Researcher: The target is a DUF4314 domain-containing protein from a Deltaproteobacteria bacterium: MIDVSLKGVRCRAAQEIPDIDGTIGAATEGTIAYELEGEGGQLVNVCWDDGTRSLVSSEEIVITDAVTWQ

The starting antibody Fv, with heavy (HC) and light (LC) chains, is: VH: QVQLVESGGGLVKPGGSLRLSCAASGFTFSDYNMTWIRQAPGQGLEWVSYIVGKEGKTYYADSVKGRFTISRDNAKNSLFLQMNSLRVEDTAVYYCARADVAGSLDVWGQGTTVTVSS VL: DIQMTQSPSSLSASVGDRVTITCRASQSIRYDLNWYQQKPGKAPKLLIYAASNLESGVPSRFSGSGSGTDFTLTISSLQPEDFATYYCQQQDSSARFTFGQGTRLEIK

Computed backbone of the complex, before any changes:
């Protein structure tokens, strides 16, 4: 089941994130598309600011929307 | 309220050039990625090009790469498609469409018609 | 490139019928599948995003399901205004878009 409640929320990579098509650099900025429950925990689909997409763990990103993080 | 309006279509000979425009209103244009989608007469939908709002990076279908150039002017809320070296198979209705973060196309213009014919 | 194949290519159905249209991706796209309706002479209209999420203003008789490679659009009780062509679409991790070839629905 996917969860769209954070759709449109800004985030950034908290660390380098290994991906099939290469490595997403630390501090890369993006926007959350949706979340889903994976076998190993919560996964987040992120649309990066260059237009590419990754499915990452919630620990690999930090929400940067000021409204969401006080 | 949210609106996209295409213009610039017309009749052009093979090998010619044409520039399409798309005027956006009712939303913060620079926050959204934008696409061009085309539909040849009696055919299905075909993706043409995509431009990112934040970094301006561009992506093209193989069929148009090297001939078409997508661009945007965020200050003018405008999206463009420069079409060079046009071929008969480029004949289609061209739509601009707004992409949301989930990769869906949630707002479409009404389209502008390009006819490439001798 | 990820190919999207719709089935059937066309169908005829009666008002009140339950209609099912399928879309298959050539590799897993997880939940990244969107559905559109296009009436003759009009631009496409988004119906369903992220496999199963109904776009605002779309009648509740439309529903979507599936994940991975196999997806379904269902119209629970076909209405005369549902005569249209339906497309599935995805955007891959490299920002490329692909549409299915379309399913033409005729009301009989």
């Amino acid at each position: 089941m996917i969860d769209v409640s954070l759709k449109g929320v800004r985030c950034r990579a908290a660390q380098e994130i290994p991906d099939i098509d290469g490595t997403i650099g630390a501090a890369t900025e993006g926007t959350i598309a949706y979340e889903l429950e994976g076998e190993g925990g919560q996964l987040v689909n992120v649309c990066w600011d260059d237009g590419t997409r990754s499915l990452v763990s919630s620990e690999e990103i930090v929400i940067t929307d000021a409204v969401t993080w006080q | 309220q949210v609106q996209l309006v295409e213009s610039g279509g017309g009749l052009v000979k093979p090998g010619g050039s044409l520039r399409l425009s798309c005027a956006a209103s009712g939303f913060t244009f620079s926050d959204y990625n934008m696409t061009w989608i085309r539909q040849a007469p009696g055919q299905g939908l075909e993706w043409v090009s995509y431009i990112v709002g934040k970094e301006g990076k561009t992506y093209y279908a193989d069929s148009v790469k090297g001939r078409f150039t997508i661009s945007r002017d965020n200050a003018k809320n405008s999206l463009f498609l420069q079409m060079n070296s046009l071929r008969v198979e480029d004949t289609a209705v061209y739509y601009c469409a707004r992409a949301d973060v989930a990769g869906s196309l949630d707002v479409w213009g009404q389209g502008t018609t390009v006819t490439v014919s001798s | 490139d990820i190919q999207m194949t719709q089935s059937p290519s066309s169908l005829s159905a009666s008002v009140g019928d339950r209609v099912t249209i399928t879309c298959r991706a050539s590799q897993s796209i997880r939940y990244d599948l969107n559905w559109y309706q296009q009436k003759p002479g009009k631009a496409p209209k988004l119906l369903i995003y992220a496999a199963s999420n109904l776009e605002s203003g779309v009648p509740s008789r439309f529903s979507g399901s599936g994940s991975g490679t196999d997806f379904t659009l269902t119209i629970s009780s076909l209405q005369p205004e549902d005569f249209a062509t339906y497309y599935c679409q995805q955007q891959d991790s490299s920002a490329r878009f692909t549409f299915g070839q379309g399913t033409r629905l005729e009301i009989k």

Modeller: All structures and binding outcomes here are computer predictions rather than measurements.

Researcher: Numbering each chain sequentially, how does HC V52S + LC D32N alter the way the binder recognises the target?

Modeller: Predicted recognition worsens sharply. In the parent sequence, HC Val52 rests against target Asp50, and LC Asp32 hydrogen-bonds to target Tyr34. The variant cannot be placed reliably on the target, so its contacts are unknown and neither mutation can be singled out. Both are dropped.

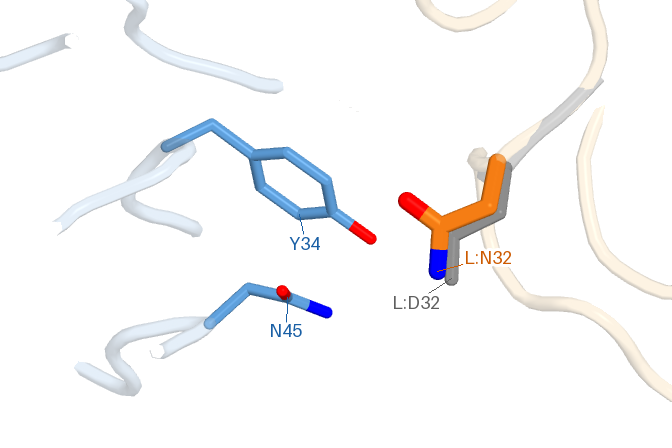
LC D32N is overlaid on the parent's pose, with the old side chain gray, the new one orange, and target Tyr34 and Asn45 blue. In every panel, a dashed line is a polar contact in that particular model; the description keeps to bonds found in a majority of the models.

Researcher: Is the LC A50V + LC S94T variant better, worse or a tie?

Modeller: Better, by prediction, and it becomes the parent sequence. In CDR-L2, Ala50 only grazes target Ile2, whereas valine's extra methyl groups let it settle against target Ile2 and Tyr34. In CDR-L3, Thr94 keeps a faint contact with target Asp21 and adds another with Thr52. Fuller hydrophobic packing may help, though the two mutations are not separated.

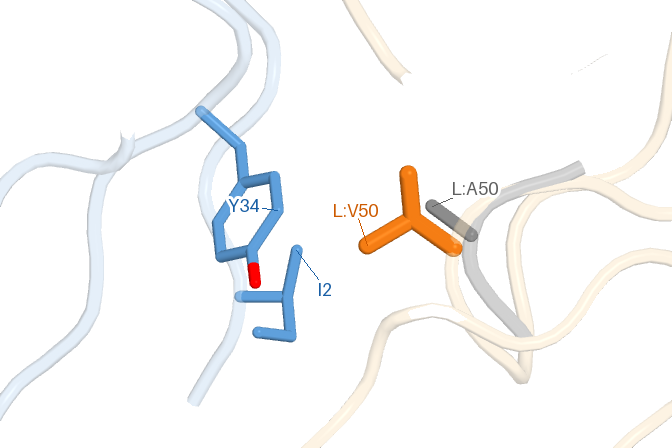
LC A50V is shown with target Ile2 and Tyr34.

Researcher: What's the binding verdict on HC A102V + LC R30I?

Modeller: Favorable: stronger predicted binding, so both mutations join the parent sequence. In CDR-H3, Val102 keeps alanine's backbone hydrogen bond to target Arg53 and adds packing against target Lys7 and Ala33, whose aliphatic carbons plausibly suit valine. In CDR-L1, Ile30 trades arginine's packing against target Leu55 for light contact with Leu36 and Leu55, while LC Tyr31 gains contact with target Met1. Either mutation could contribute.

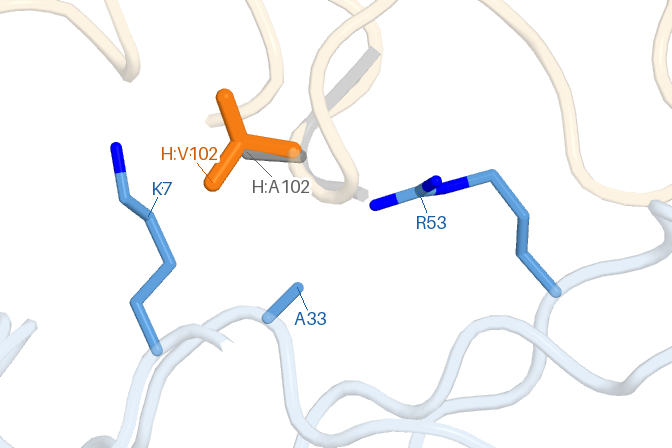
HC A102V is shown with target Lys7, Ala33 and Arg53.

Researcher: Would LC D32F + LC S93G disrupt binding to the target?

Modeller: Yes, predicted binding is badly disrupted, and the parent sequence stays. LC Phe32 lies against target Asn45 and Arg53 but cannot make aspartate's hydrogen bond to target Tyr34. LC Gly93 keeps the backbone pairing with target Arg53 but loses serine's bond to target Asp21. HC Val102 also loses its bond to target Arg53. The new packing apparently cannot replace these polar links.

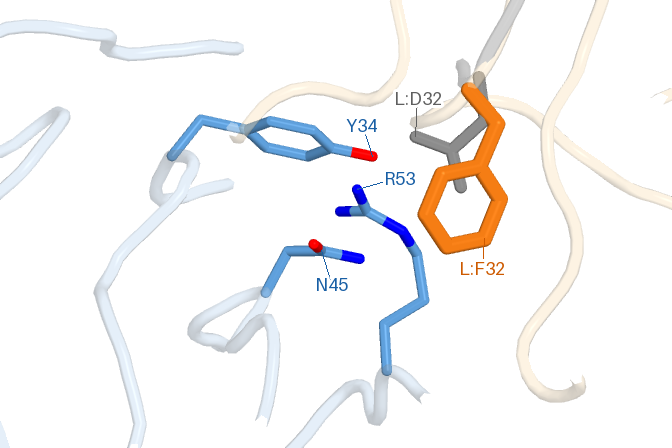
LC D32F is shown with target Tyr34, Asn45 and Arg53.

Researcher: How would you categorise the effect of HC E55N + HC V102D on affinity?

Modeller: Affinity-neutral in the prediction, so neither is kept. In CDR-H2, Glu55 lies against target Asp49 and Asp50, whereas asparagine hydrogen-bonds to the Asp49 backbone. HC Asp102 exchanges valine's packing for a salt bridge with target Lys7, keeping the backbone bond to target Arg53. LC Asp32 also gains a salt bridge to that arginine. Polar gains may balance the lost packing.

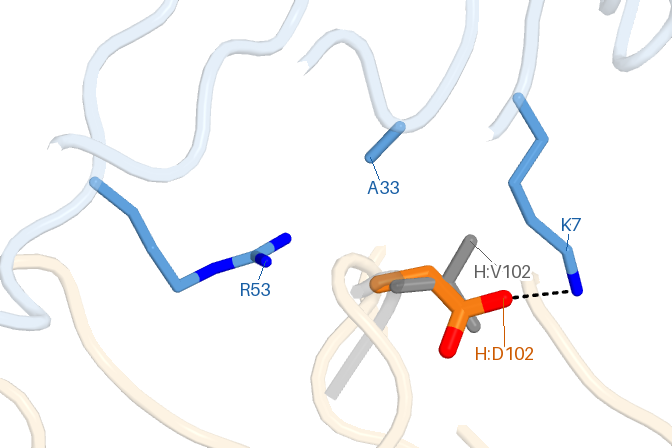
HC V102D is shown with target Lys7, Ala33 and Arg53.

Researcher: What does HC G103S + LC D92Q do to recognition of the target?

Modeller: Modelled recognition worsens, and the parent sequence stands. Both positions only brush target Arg53, before and after, so their own contacts explain little. Elsewhere, HC Val102 loses its backbone bond to that arginine, and LC Tyr31 leaves target Met1. Glycine may allow a CDR-H3 shape that serine disfavors, but the LC mutation could also be responsible.

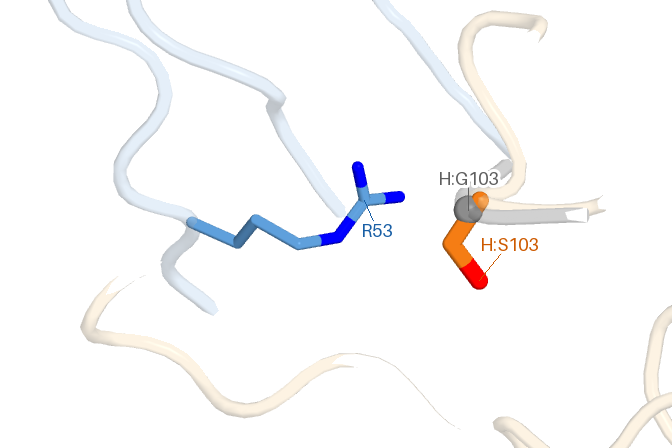
HC G103S is shown with target Arg53.

Researcher: Which tag fits HC Y50V + LC D92N: better, worse or tie?

Modeller: Worse, by a large predicted margin, so both are discarded. HC Tyr50 skims target Gly51, while valine finds no lasting contact. LC residue 92 remains at the fringe of target Arg53. HC Val102 loses its bond to that arginine, and HC Lys54 leaves target Asp49, while LC Asn53 and Ala95 pick up target Val4 and Gly51, respectively. Such scattered changes suggest a shifted pose.

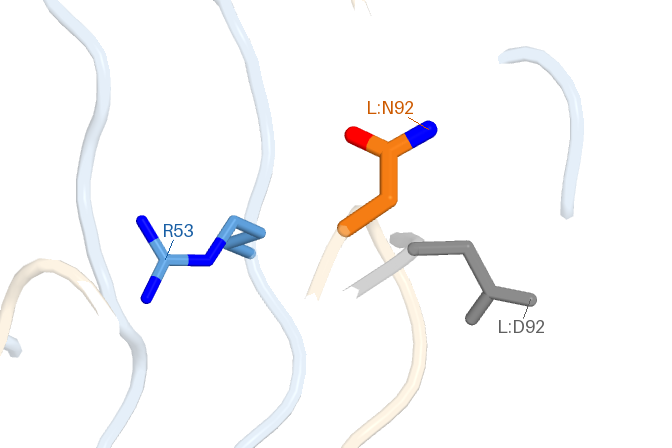
LC D92N is shown with target Arg53.

Researcher: What's the verdict on HC E55N + LC V50A?

Modeller: Indifferent: no real change in predicted binding, and the parent sequence is retained. HC Asn55 again bonds to the backbone of target Asp49, while LC Ala50 gives up valine's packing against target Ile2 and Tyr34. Other gains may compensate, including a hydrogen bond from LC Tyr31 to the target Met1 backbone and a salt bridge from LC Asp32 to target Arg53. LC Val50 thus looks dispensable in this combination.

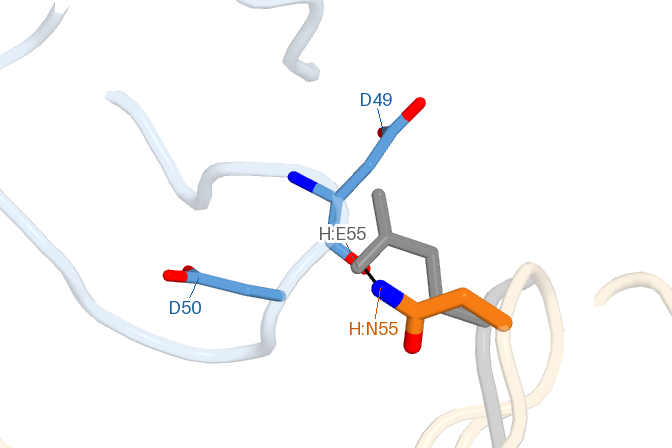
HC E55N is shown with target Asp49 and Asp50.

Researcher: Would HC V101D + HC G103E disrupt binding?

Modeller: Yes, severely in the model, and neither carries forward. HC Val101 nestles among target Lys7, Thr31, Ala33 and Cys47, with a backbone hydrogen bond to target Arg53. Aspartate contacts target Lys7, Gly8 and Thr31 but loses the rest, while HC Glu103 now presses against target Cys47 and Arg53. Placing carboxylates around this partly nonpolar patch probably costs more in lost hydration than the nearby positive charges repay.

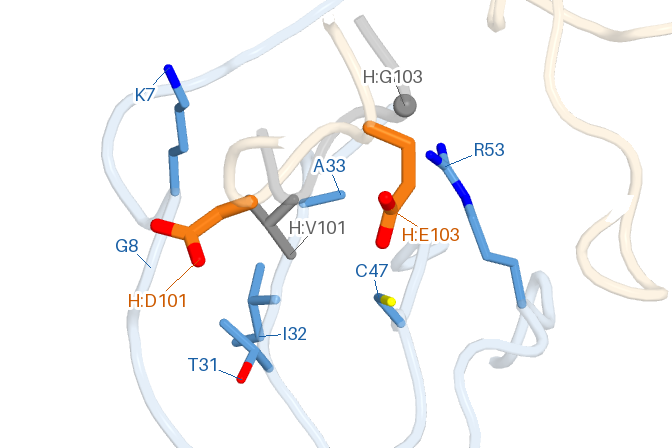
HC V101D + HC G103E is shown with target residues including Lys7, Thr31, Ala33, Cys47 and Arg53.

Researcher: Is HC Y50F + HC K54R affinity-enhancing, affinity-reducing or affinity-neutral?

Modeller: Affinity-neutral, as computed, leaving the parent sequence in place. HC Phe50 keeps tyrosine's glancing contact with target Gly51, suggesting that the hydroxyl matters little. HC Lys54 touches target Asp49 but sits near the positive charge of target Arg10, and its arginine replacement makes no persistent contact. Losing a contact and relieving a repulsion may cancel out.

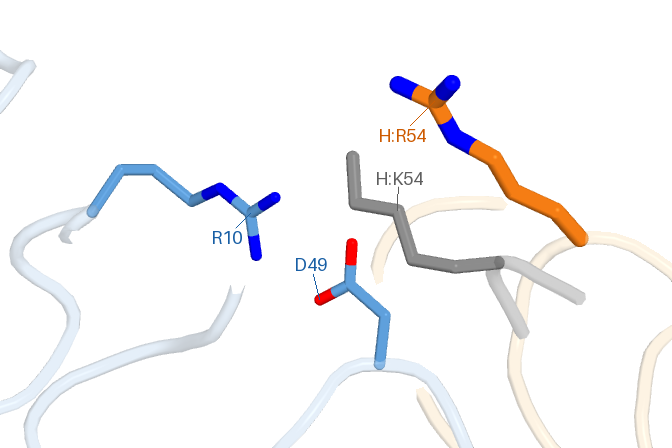
HC K54R is shown with target Arg10 and Asp49.

Researcher: How does HC V102I + LC Y31G alter recognition?

Modeller: Recognition is predicted to worsen, so the variant is set aside. HC Ile102 reproduces valine's contacts with target Lys7, Ala33 and Arg53. LC Tyr31, however, covers target Met1, Ile2 and Leu36, and glycine leaves only faint contact with target Ile2 and Tyr34. Removing the ring from that hydrophobic surface is the likelier cause, although no variant isolates it.

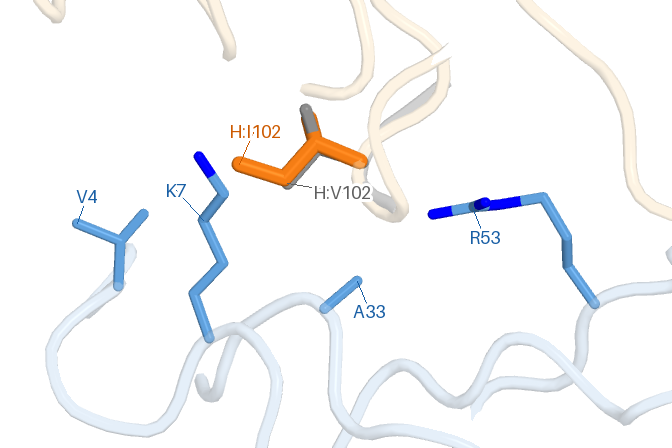
HC V102I is shown with target Val4, Lys7, Ala33 and Arg53.

Researcher: Better, worse or tie for HC V52H + HC K57G?

Modeller: Far worse in the prediction, and the parent sequence stays. HC His52 replaces valine's contact with target Asp50 by hydrogen bonds to the backbone of target Trp48 and Asp49, plus packing against Asp49 and Gly51. HC residue 57 hardly reaches target Asp50 either way. These contacts do not explain the drop. Histidine's bulk or glycine's flexibility might unsettle CDR-H2.

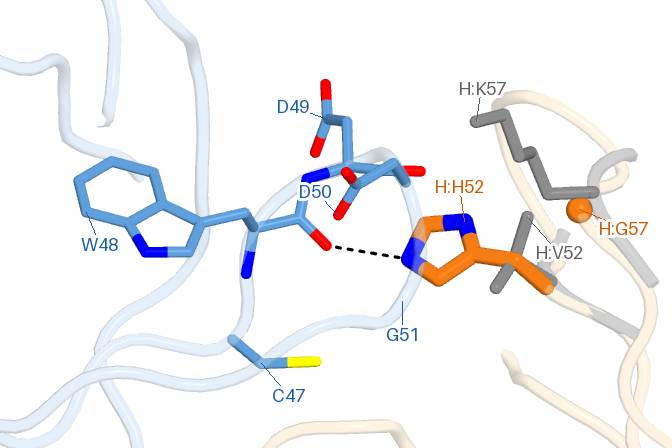
HC V52H + HC K57G is shown with target Cys47, Trp48, Asp49, Asp50 and Gly51.

Researcher: What's the binding verdict on HC Y50F + HC V101I?

Modeller: Indifferent: expected binding is about the same, so neither is adopted. HC Phe50 again skims target Gly51. HC Ile101 preserves valine's packing against target Lys7, Thr31, Ala33 and Cys47, and its backbone bond to target Arg53. The patch seems to accept a slightly larger branched hydrophobic residue without rewarding it.

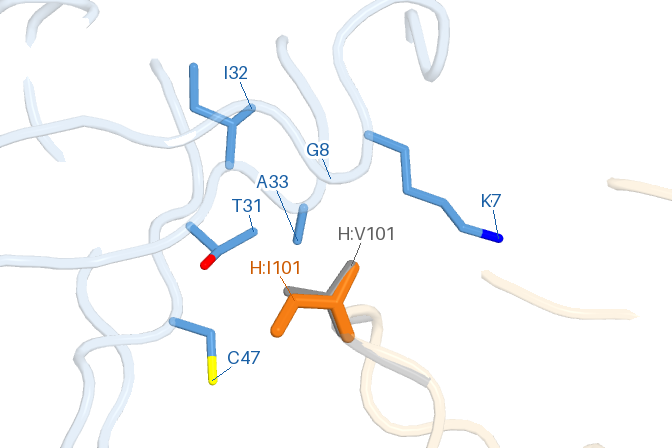
HC V101I is shown with target residues including Lys7, Thr31, Ala33 and Cys47.

Researcher: Would HC G103R + LC S93G disrupt binding?

Modeller: Yes, modelled binding is heavily disrupted, and both are rejected. HC Arg103 brings a positive charge near target Lys7, where glycine had none. LC Gly93 loses serine's hydrogen bond to target Asp21 and, this time, the backbone pairing with target Arg53. HC Val102 loses its bond to that arginine too. Repulsion and lost hydrogen bonds probably outweigh the new packing at target Ile2, Val4 and Leu55.

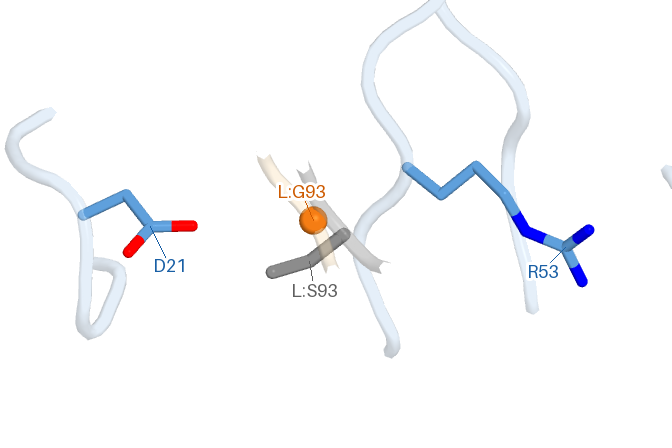
LC S93G is shown with target Asp21 and Arg53.

Researcher: Which affinity category fits LC Y49R + LC T94K?

Modeller: Affinity-reducing, by prediction, so the parent sequence is unchanged. LC Lys94 keeps the packing that threonine makes with target Asp21 in this parent and adds a salt bridge. But LC Tyr49, a framework residue just within reach of target Val4, becomes an arginine close to target Lys7. That repulsion may outweigh the new ion pair, whose own value is not isolated.

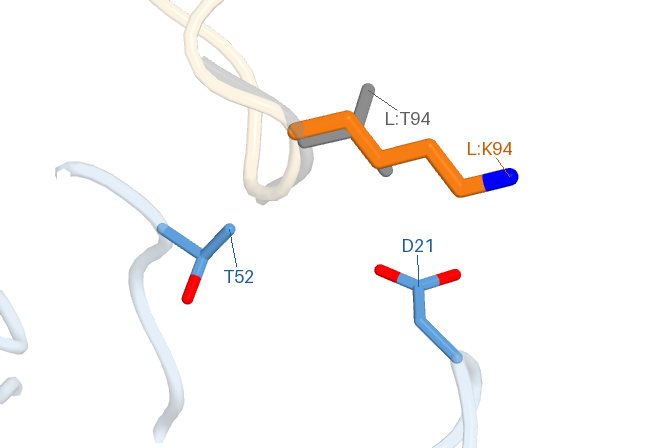
LC T94K is shown with target Asp21 and Thr52.

Researcher: How does HC Y50A + HC V101N change recognition of the target?

Modeller: Predicted recognition worsens, and neither is kept. HC Ala50 loses the ring's slight contact with target Gly51. HC Asn101 retains the contact with target Thr31 and the bond to Arg53, and adds a hydrogen bond to the target Ile32 backbone, but gives up target Lys7, Ala33 and Cys47. HC Val102 loses its bond to target Arg53. The added polar contact seems too little to offset these losses.

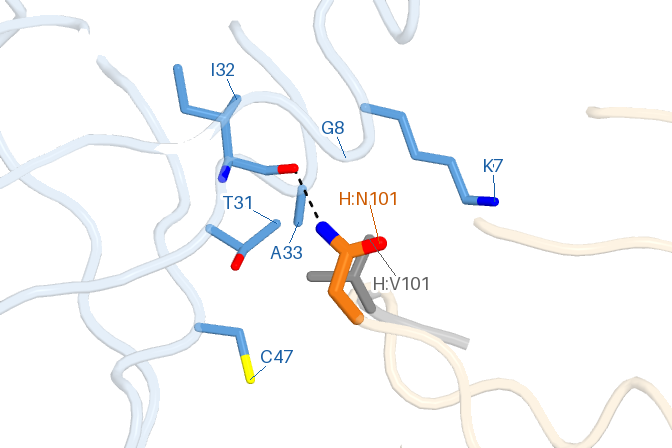
HC V101N is shown with target residues including Lys7, Thr31, Ile32, Ala33 and Cys47.

Researcher: Which design is best overall?

Modeller: The one carrying HC A102V + LC R30I + LC A50V + LC S94T. Its predicted binding is far better than the starting design's, with moderate confidence in the modelled interface. Its sequence is: VH: QVQLVESGGGLVKPGGSLRLSCAASGFTFSDYNMTWIRQAPGQGLEWVSYIVGKEGKTYYADSVKGRFTISRDNAKNSLFLQMNSLRVEDTAVYYCARADVVGSLDVWGQGTTVTVSS VL: DIQMTQSPSSLSASVGDRVTITCRASQSIIYDLNWYQQKPGKAPKLLIYVASNLESGVPSRFSGSGSGTDFTLTISSLQPEDFATYYCQQQDSTARFTFGQGTRLEIK

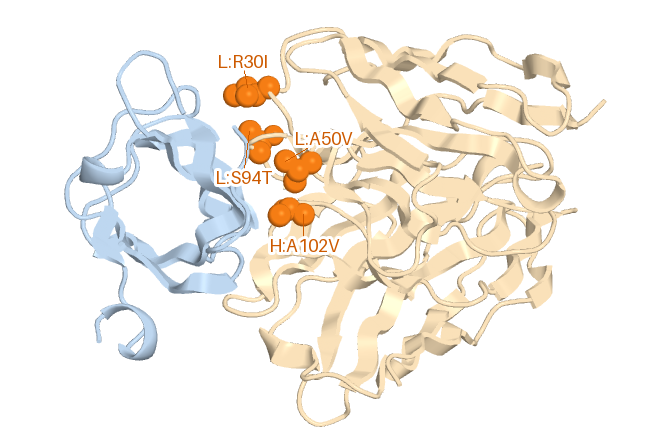
The whole final complex is shown with the target pale blue, the binder pale orange and the side chains that differ from the start as orange spheres.

Researcher: What does this target want from a binder?

Modeller: The mutations come in pairs, so preferences at single positions are inferences. The predictions favor valine or isoleucine at HC 101, against target Lys7, Thr31, Ala33 and Cys47. HC 102 suits valine and appears to tolerate aspartate, but every variant seen to lose its backbone bond to target Arg53 fares worse. HC Asp100 pairs with target Lys7, while HC Val52 and Tyr59 meet target Asp50.

On the light chain, the predictions favor hydrogen-bonding residues: LC Asp32 for target Tyr34, LC Gln91 for target Arg53, and LC Ser93 for target Asp21 and Arg53. They also favor aromatic LC Tyr31 over target Met1, Ile2 and Leu36, with a small hydrophobic residue at LC 50.

They argue against replacing HC Gly103, HC Val52 or LC Asp92, removing the ring at HC 50, making HC 101 polar, putting glycine at LC 31 or 93, and bringing positive charge near target Lys7.